Client: A tryptophan on a helix stands out at this site on a HAD family hydrolase from Bacillales, and I have a nanobody against it.

Target: MQEFNIVALTWQELLQDYINEFKNYCVAFPNLISLLEQLKTDNYLLAIITNGYGHFQMDNMKALAIEKYFDVILVSEWEHMKKPDPQLFMRALDKLQVSPHNSIFLGDHPANDVKGAQAVGMKGIWKKDAQWDHMEADAILNDLSELPSIIDYFNSKQ

Starting nanobody: QVQLQESGGGLVQPGGSLRLSCAASGRTDKRYWLGWFRQAPGKGREFVASIFWRTGSTDYTDSVKGRFTISRDNAKNTMYLQMNNLKPEDTATYYCARSGNYIDYLSEENFDHWGQGTQVTVSS

In silico complex, binder last:
Amino acid sequence: MQEFNIVALTWQELLQDYINEFKNYCVAFPNLISLLEQLKTDNYLLAIITNGYGHFQMDNMKALAIEKYFDVILVSEWEHMKKPDPQLFMRALDKLQVSPHNSIFLGDHPANDVKGAQAVGMKGIWKKDAQWDHMEADAILNDLSELPSIIDYFNSKQ
Amino acid sequence: QVQLQESGGGLVQPGGSLRLSCAASGRTDKRYWLGWFRQAPGKGREFVASIFWRTGSTDYTDSVKGRFTISRDNAKNTMYLQMNNLKPEDTATYYCARSGNYIDYLSEENFDHWGQGTQVTVSS
Repeated sequence: MQEFNIVALTWQELLQDYINEFKNYCVAFPNLISLLEQLKTDNYLLAIITNGYGHFQMDNMKALAIEKYFDVILVSEWEHMKKPDPQLFMRALDKLQVSPHNSIFLGDHPANDVKGAQAVGMKGIWKKDAQWDHMEADAILNDLSELPSIIDYFNSKQ
Repeated sequence: QVQLQESGGGLVQPGGSLRLSCAASGRTDKRYWLGWFRQAPGKGREFVASIFWRTGSTDYTDSVKGRFTISRDNAKNTMYLQMNNLKPEDTATYYCARSGNYIDYLSEENFDHWGQGTQVTVSS
């Protein structure tokens, strides 16, 4: 039996990508929503950490109907801190009451997301982005559908 | 449908204590925040404290830290607010409320279910 750990997932890249591609809204939704539904069905705790302007970010998440999947939502404007400040990552983990070593952060920014999360002891998963050739991360993800298998792999090594 | 019922309010002298209760209809997934808000006469509702039902994680507004303690009883589906060292400034109607997520700007608009309120009056 898998011994689990509550895993917090935080996605800057997914939120930013979704907002920036607003006119392409219908094309992006199925993969993101089905991933979020699967993670909730598998009983993972979910958080989002976004750098940005508070009410704007919240309005976009509500318009995309994704805010309901997250147990904790932190926006840098309201926290008066931004990624990669370690205190912001630790605040999300504290709200969920999970330890960093049992937690995974998915993002596309090498410094803000992956290195930021790794610096506090989380697994940093890099969502591949054409802006960078190479990134050292605990796992590399090309497509959102790969995330459950990557999480299962991490859980099998504990 | 969710129903929230507060109790435990009353009149108390400065420095005294009260314990508020909020009986809630449970959700099966337990992935929600219950919170306390308060509204003094002539003022808007302000956040006091919250608890994440699944993990017991708590949050408090600065003015009550160290004096108020929020807790839960899973068997009774009841949240409590222990209020110690009460001050006249704590006089308000206290409301129990529920939200599906924690948002770092804890405004009343993010809570979708509310109780009717219970009066706490702190006066000599």

Consultant: Structures and effects on binding are all computed here, not measured. That tryptophan is the target's Trp78, with numbering sequential along each chain. Swapped residues are the binder's, and their partners are the target's unless specified. Each variant is compared with the running best, initially your sequence.

Client: In CDR1, Arg31 salt-bridges Asp71 and bonds to Tyr44's backbone. In CDR2, Ser57 bonds to Lys95's backbone. In CDR3, Asn110 grazes Lys62. Is binding better after R31K, S57A and N110D?

Consultant: No, it's predicted to be far worse, with no reliable placement on the target. Alanine lacks serine's hydroxyl, but any of these swaps could be responsible.

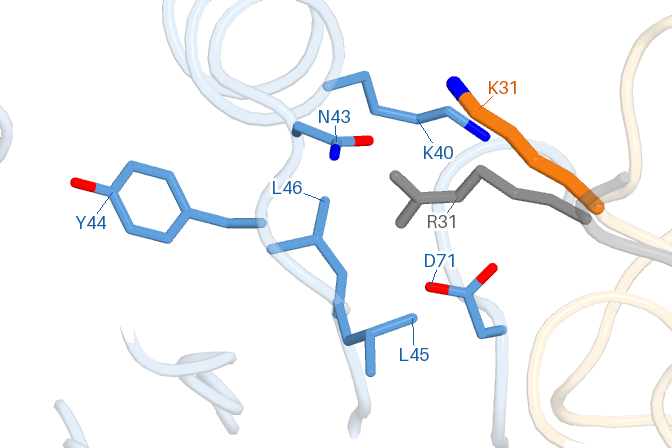
R31K on the earlier pose near Tyr44 and Asp71, with the old side chain gray, the new orange and target residues blue. Only one of the repeated predictions is pictured each time, with dashes for its possible hydrogen bonds; the text goes by what most predictions agree on, which may be fewer bonds.

Client: True or false: R31I and S57V, replacing that same salt bridge and hydroxyl, strengthen binding.

Consultant: False; predicted binding is much weaker, and the pose uncertain. Both side chains become nonpolar, and their effects can't be separated.

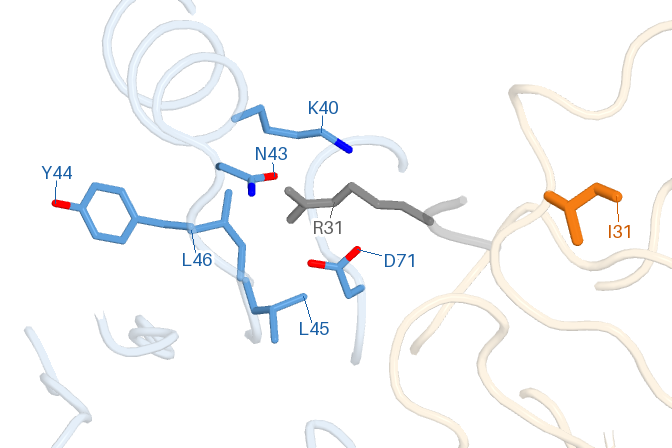
R31I on the earlier pose near Lys40, Leu45 and Asp71.

Client: Phe52 rests against Leu45 and Asp71, and Ser57 against Lys95 and Gln97. Imagine F52Y with S57Y. How would affinity compare?

Consultant: Lower, in the prediction. Binder Tyr52 hydrogen-bonds to Asp71 and Tyr57 reaches Asp94, but the pose shifts and CDR1 loses its bonds to the target's backbone. The added bulk may displace the binder.

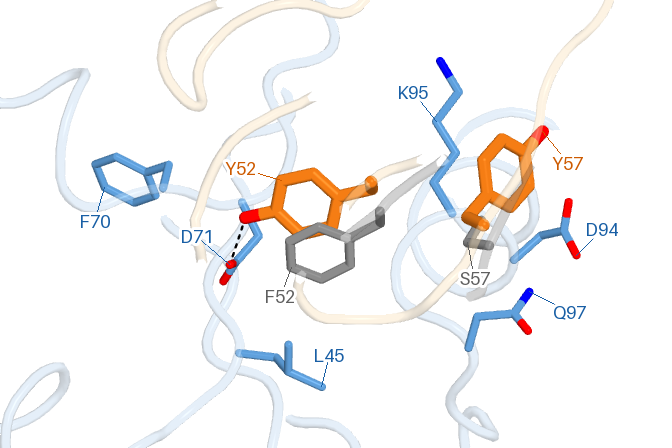
S57Y and F52Y near Asp71, Asp94 and Lys95.

Client: Trp33 bonds to Asp71's backbone, Phe52 meets Leu45, and Thr55 lies against Gln97. How do W33T, F52L and T55R affect the favourability of binding?

Consultant: It's predicted to be about unaffected, so they aren't kept. Binder Arg55 salt-bridges Glu3 and bonds to the backbone of Leu96 and Gln97, perhaps offsetting the contacts that Thr33 and Leu52 give up.

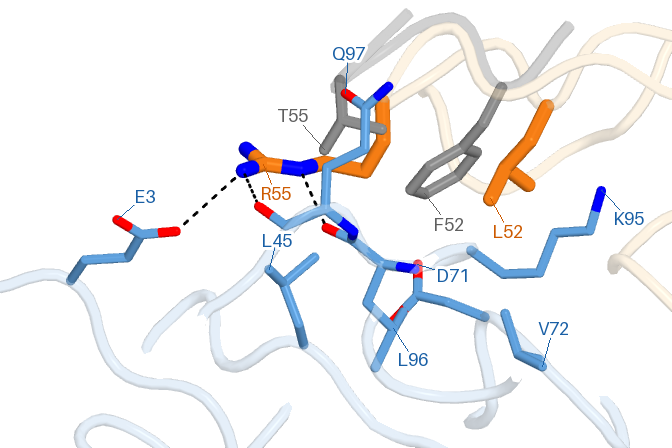
T55R and F52L near Glu3, Leu45 and Gln97.

Client: Tyr105 sits against His55 and Trp78, and Ser57 still bonds to Lys95. What would you anticipate from S57L with Y105I?

Consultant: A steep predicted decline, without a dependable pose. Losing either the aromatic packing or the small polar side chain could explain it.

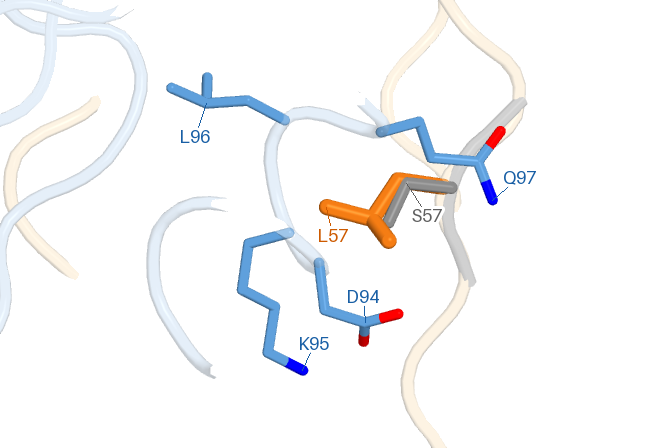
S57L on the earlier pose near Lys95 and Gln97.

Client: Asp104 touches Trp78 and the like-charged Glu79, while Asn110 only brushes Lys62. After D104G and N110Y, does it bind more or less avidly?

Consultant: More avidly, the model suggests, and this becomes the running best. Binder Tyr110 settles against Met58 and Trp78, while Gly104 makes little contact. Relieved repulsion and new aromatic packing may both contribute.

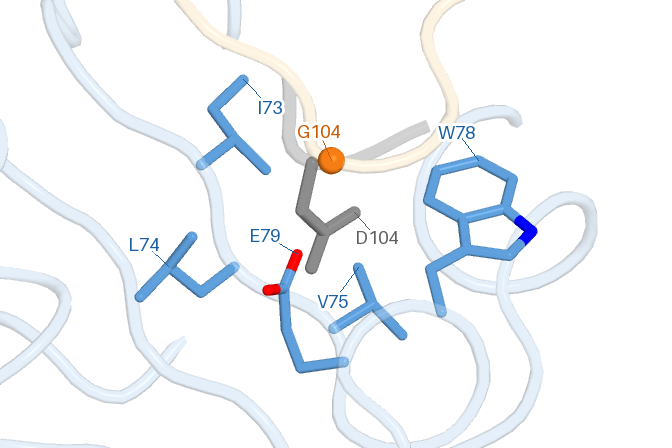
D104G near Ile73, Trp78 and Glu79.

Client: Phe52 leans on Leu45, Arg54 hydrogen-bonds to Asn43, and Glu109 skims His55. Is binding better after F52M, R54L and E109P?

Consultant: No, far worse in the prediction, with no credible docking. Leucine's side chain can't hydrogen-bond, and proline may distort CDR3, but the cause is unresolved.

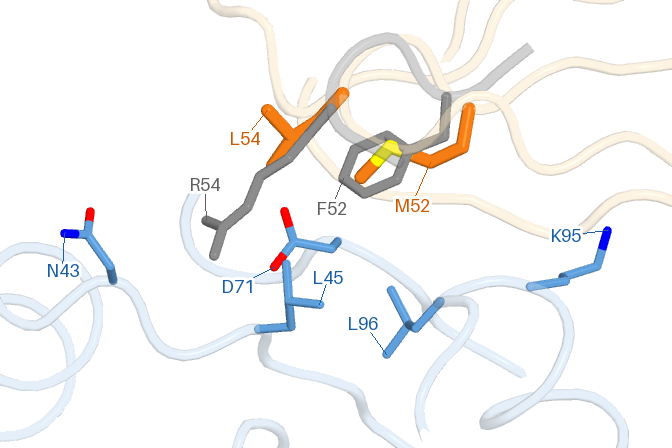
F52M and R54L near Asn43, Leu45 and Asp71.

Client: Trp33 bonds to Asp71, and Arg54 to Asn43. True or false: W33I with R54S strengthens binding.

Consultant: False; modelled binding weakens. Neither new residue holds a steady contact, and the binder's Arg31 and Ser57 lose bonds to the target's backbone, suggesting that this flank loosens.

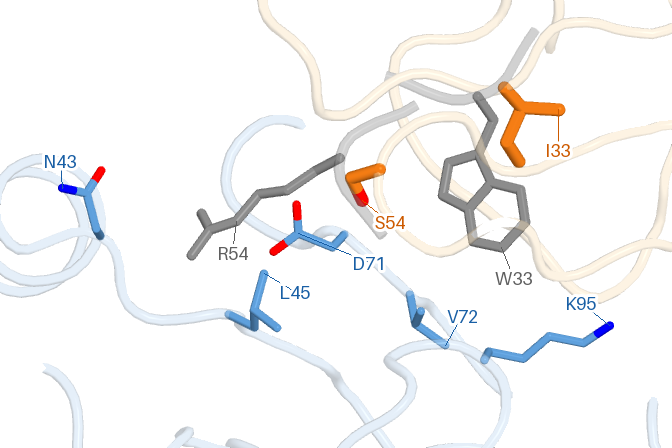
R54S and W33I near Asn43, Asp71 and Lys95.

Client: Tyr102 pairs backbone to backbone with Asp71 and Ile73, its ring against Val72, Leu74 and Lys95. Gly104 just reaches Glu79. How would affinity compare with Y102Q and G104Y?

Consultant: Predicted affinity is much lower, and the pose unreliable. Glutamine probably covers that nonpolar strand poorly, and tyrosine may crowd the space glycine leaves.

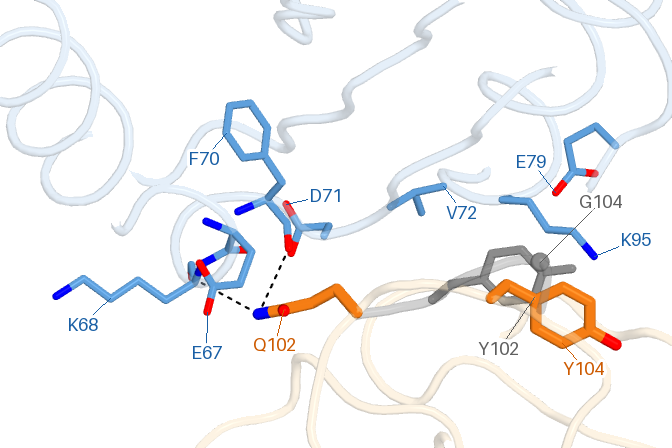
Y102Q and G104Y near Asp71, Val72 and Glu79.

Client: Asn101 bonds to Glu67's backbone beside Asp71, and Tyr110 covers Met58 and Trp78. How do N101D and Y110L affect favourability?

Consultant: It drops sharply in the prediction, leaving no trustworthy pose. Aspartate would bring negative charge to an acidic patch, while leucine gives up the ring.

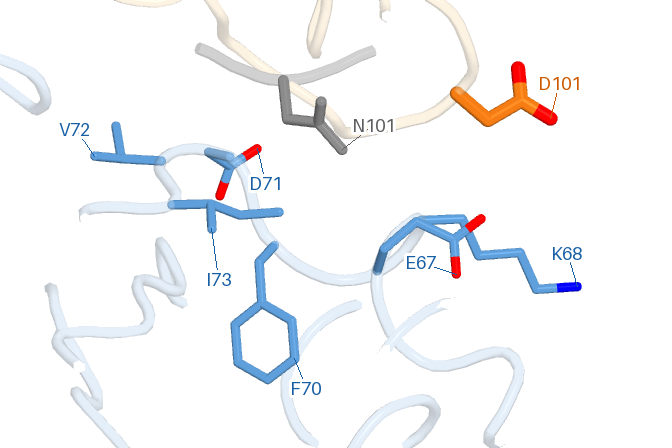
N101D on the earlier pose near Glu67 and Asp71.

Client: Arg31 still salt-bridges Asp71, and Tyr102 lies along Val72 and Leu74. What would you anticipate from R31Y with Y102L?

Consultant: A large predicted decline, with the binder's position unresolved. Leucine is nonpolar but may not match the flat ring's fit, though the other swap could matter too.

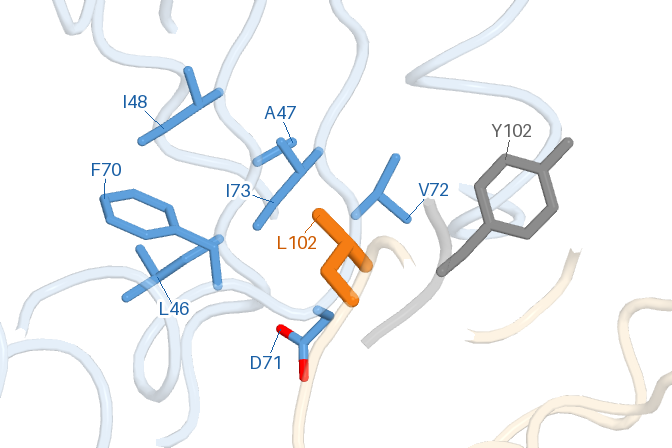
Y102L on the earlier pose near Asp71, Val72 and Ile73.

Client: Ser57 now bonds to the backbone of Asp94 and Lys95, and Tyr102 also touches Lys95. More or less avid after S57Y and Y102F?

Consultant: Much less, by prediction, and no convincing pose emerges. Phenylalanine keeps the ring, so the missing hydroxyl or the bulk at binder position 57 may be responsible.

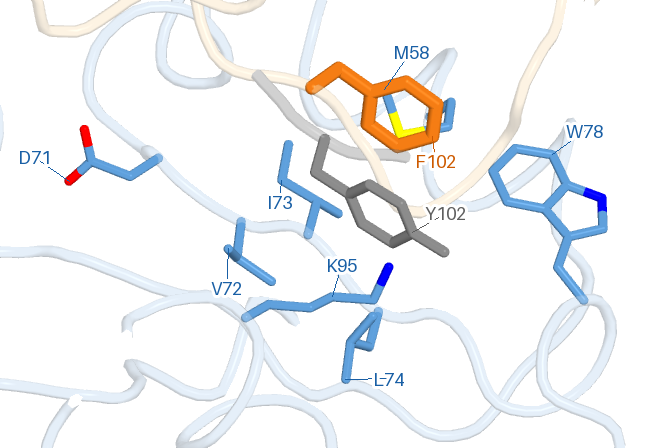
Y102F near Val72, Leu74 and Lys95.

Client: Phe52 contacts Leu45, Tyr102 the strand, and Tyr105 Trp78. Is binding better after F52K, Y102F and Y105N?

Consultant: No, it's computed to be far worse, with no settled placement. Several aromatic contacts change together, so this doesn't isolate the hydroxyl of binder Tyr102 either.

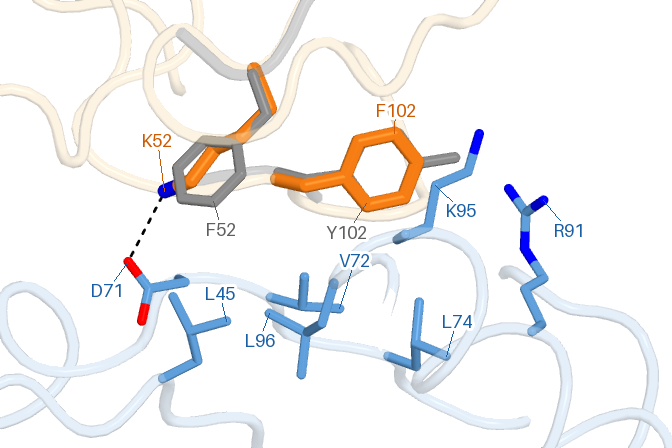
Y102F and F52K near Leu45, Leu74 and Lys95.

Client: Arg54 bonds to Asn43, and Gly104 sits lightly by Glu79. True or false: R54K with G104N strengthens binding.

Consultant: False; predicted binding gets weaker. Binder Lys54 still bonds to Asn43, and Asn104 bonds to Glu79 and Trp78's backbone, but the binder's Tyr110 leaves Trp78. That packing may be worth more than the new bonds.

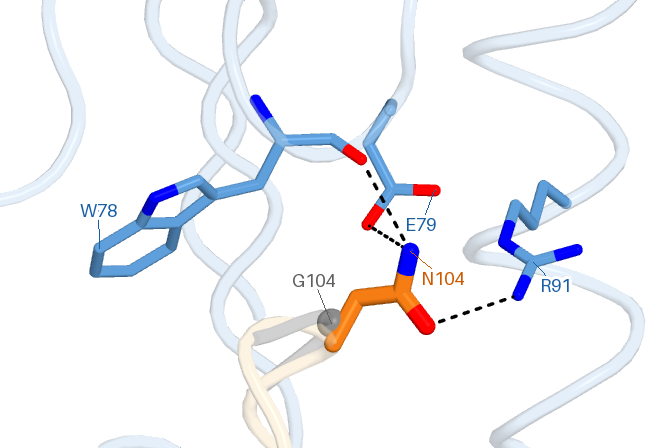
G104N near Trp78 and Glu79.

Client: Arg31 engages Asp71 and Tyr44 but lies near the like-charged Lys40; Trp33 touches Asp71 and Lys95. Imagine R31V with W33V. How would affinity compare?

Consultant: Higher, as predicted, making this the running best. Binder Val31 rests on Asp71, Val33 has no lasting contact, Lys30 takes up Leu45 and Asn43, and Phe52 moves to Lys95. Smaller side chains may let the loops resettle, and the salt bridge seems dispensable.

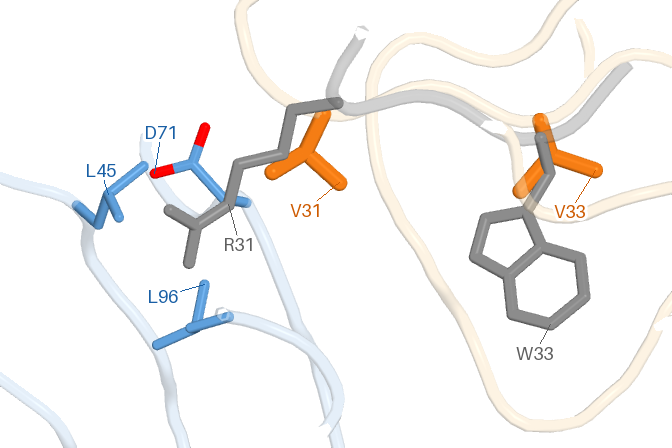
R31V and W33V near Leu45, Asp71 and Leu96, with the old binder laid onto the new pose.

Client: Arg54 now bonds to Leu96's backbone, Asn101 to that of Glu67 and Phe70, and Glu109 grazes Lys62. How do R54Y, N101L and E109W affect favourability?

Consultant: It falls a long way in the model. Binder Tyr54 meets Gln97, Leu101 lies along Asp71 to Ile73, and Trp109 touches Lys62. That packing apparently can't replace the lost bonds to the target's backbone.

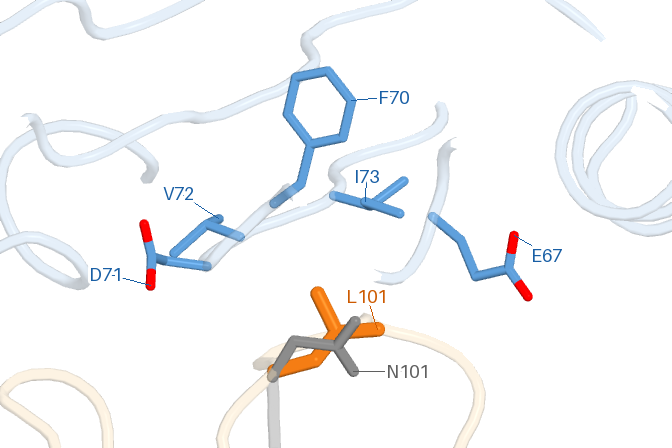
N101L near Glu67, Phe70 and Ile73.

Client: Phe52 rests on Lys95, Arg54 on Leu96 and Gln97, and Ser57 only skims Lys95. What would you anticipate from F52W, R54Q and S57G?

Consultant: A large predicted decline. Binder Trp52 adds Val72, while Gln54 hardly reaches Gln97 and Gly57 loses touch. These modest contact changes don't explain so big a drop.

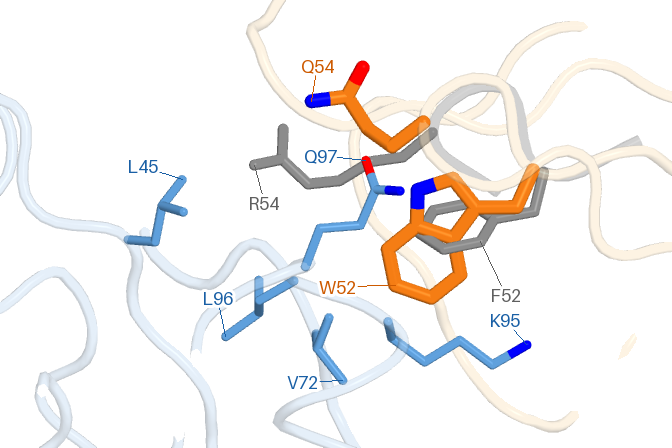
R54Q and F52W near Val72, Lys95 and Gln97.

Client: Arg54 bonds to Leu96, Gly100 has no steady partner, and Asn101 bonds to Glu67 and Phe70. More or less avid after R54S, G100D and N101R?

Consultant: More avid, in the prediction, so these are carried forward. Binder Arg101 bonds to the backbone of Glu67, Lys68 and Phe70, Ser54 bonds to Gln97, and Asp100 makes no stable contact. The binder's Glu109 and Tyr110 also engage His55. Arginine's reach plausibly suits those carbonyls, though no variant isolates it.

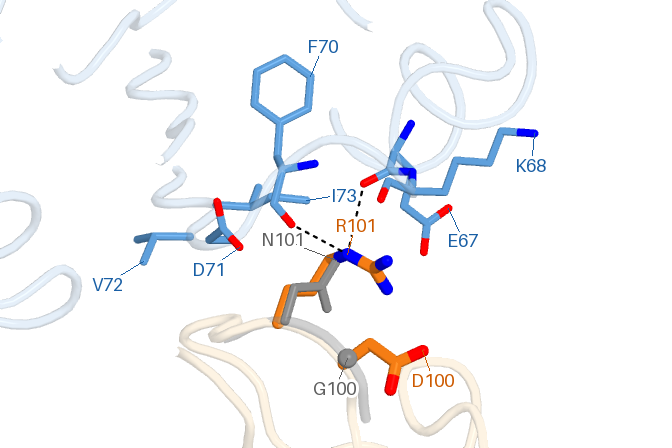
N101R and G100D near Glu67, Lys68 and Phe70.

Client: Which design is best overall?

Consultant: That one, combining D104G, N110Y, R31V, W33V, R54S, G100D and N101R. It is predicted to bind far better than the start, with a confidently modelled interface.

Final nanobody: QVQLQESGGGLVQPGGSLRLSCAASGRTDKVYVLGWFRQAPGKGREFVASIFWSTGSTDYTDSVKGRFTISRDNAKNTMYLQMNNLKPEDTATYYCARSDRYIGYLSEEYFDHWGQGTQVTVSS

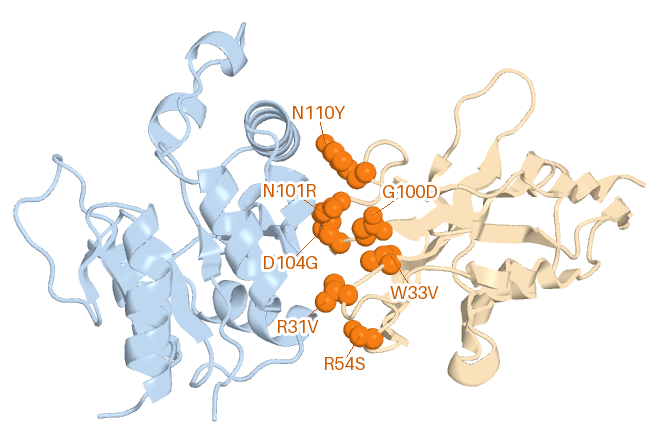
The whole final complex, with the target pale blue, the binder pale orange and changed side chains as orange spheres.

Client: So what does this target want?

Consultant: The predictions favor an interface carried by CDR3. Binder Tyr102 pairs with the target's backbone at Asp71 and Ile73, and position 101 suits a long hydrogen-bond donor such as arginine. Binder Ile103, Tyr105 and Tyr110 supply nonpolar and aromatic cover for the target's His55, Met58 and Trp78, with glycine at 104 leaving room. On the flank, they favor valines at binder positions 31 and 33, Phe52 against the target's Lys95, and small polar residues at 54 and 55 by its Gln97.

They discourage acidic side chains facing the target's Glu79 or Asp71, and trading hydrogen bonds for bulk. Every variant replacing the binder's Ser57, Tyr102 or Tyr105 fares worse, though always alongside other swaps, so these remain inferences.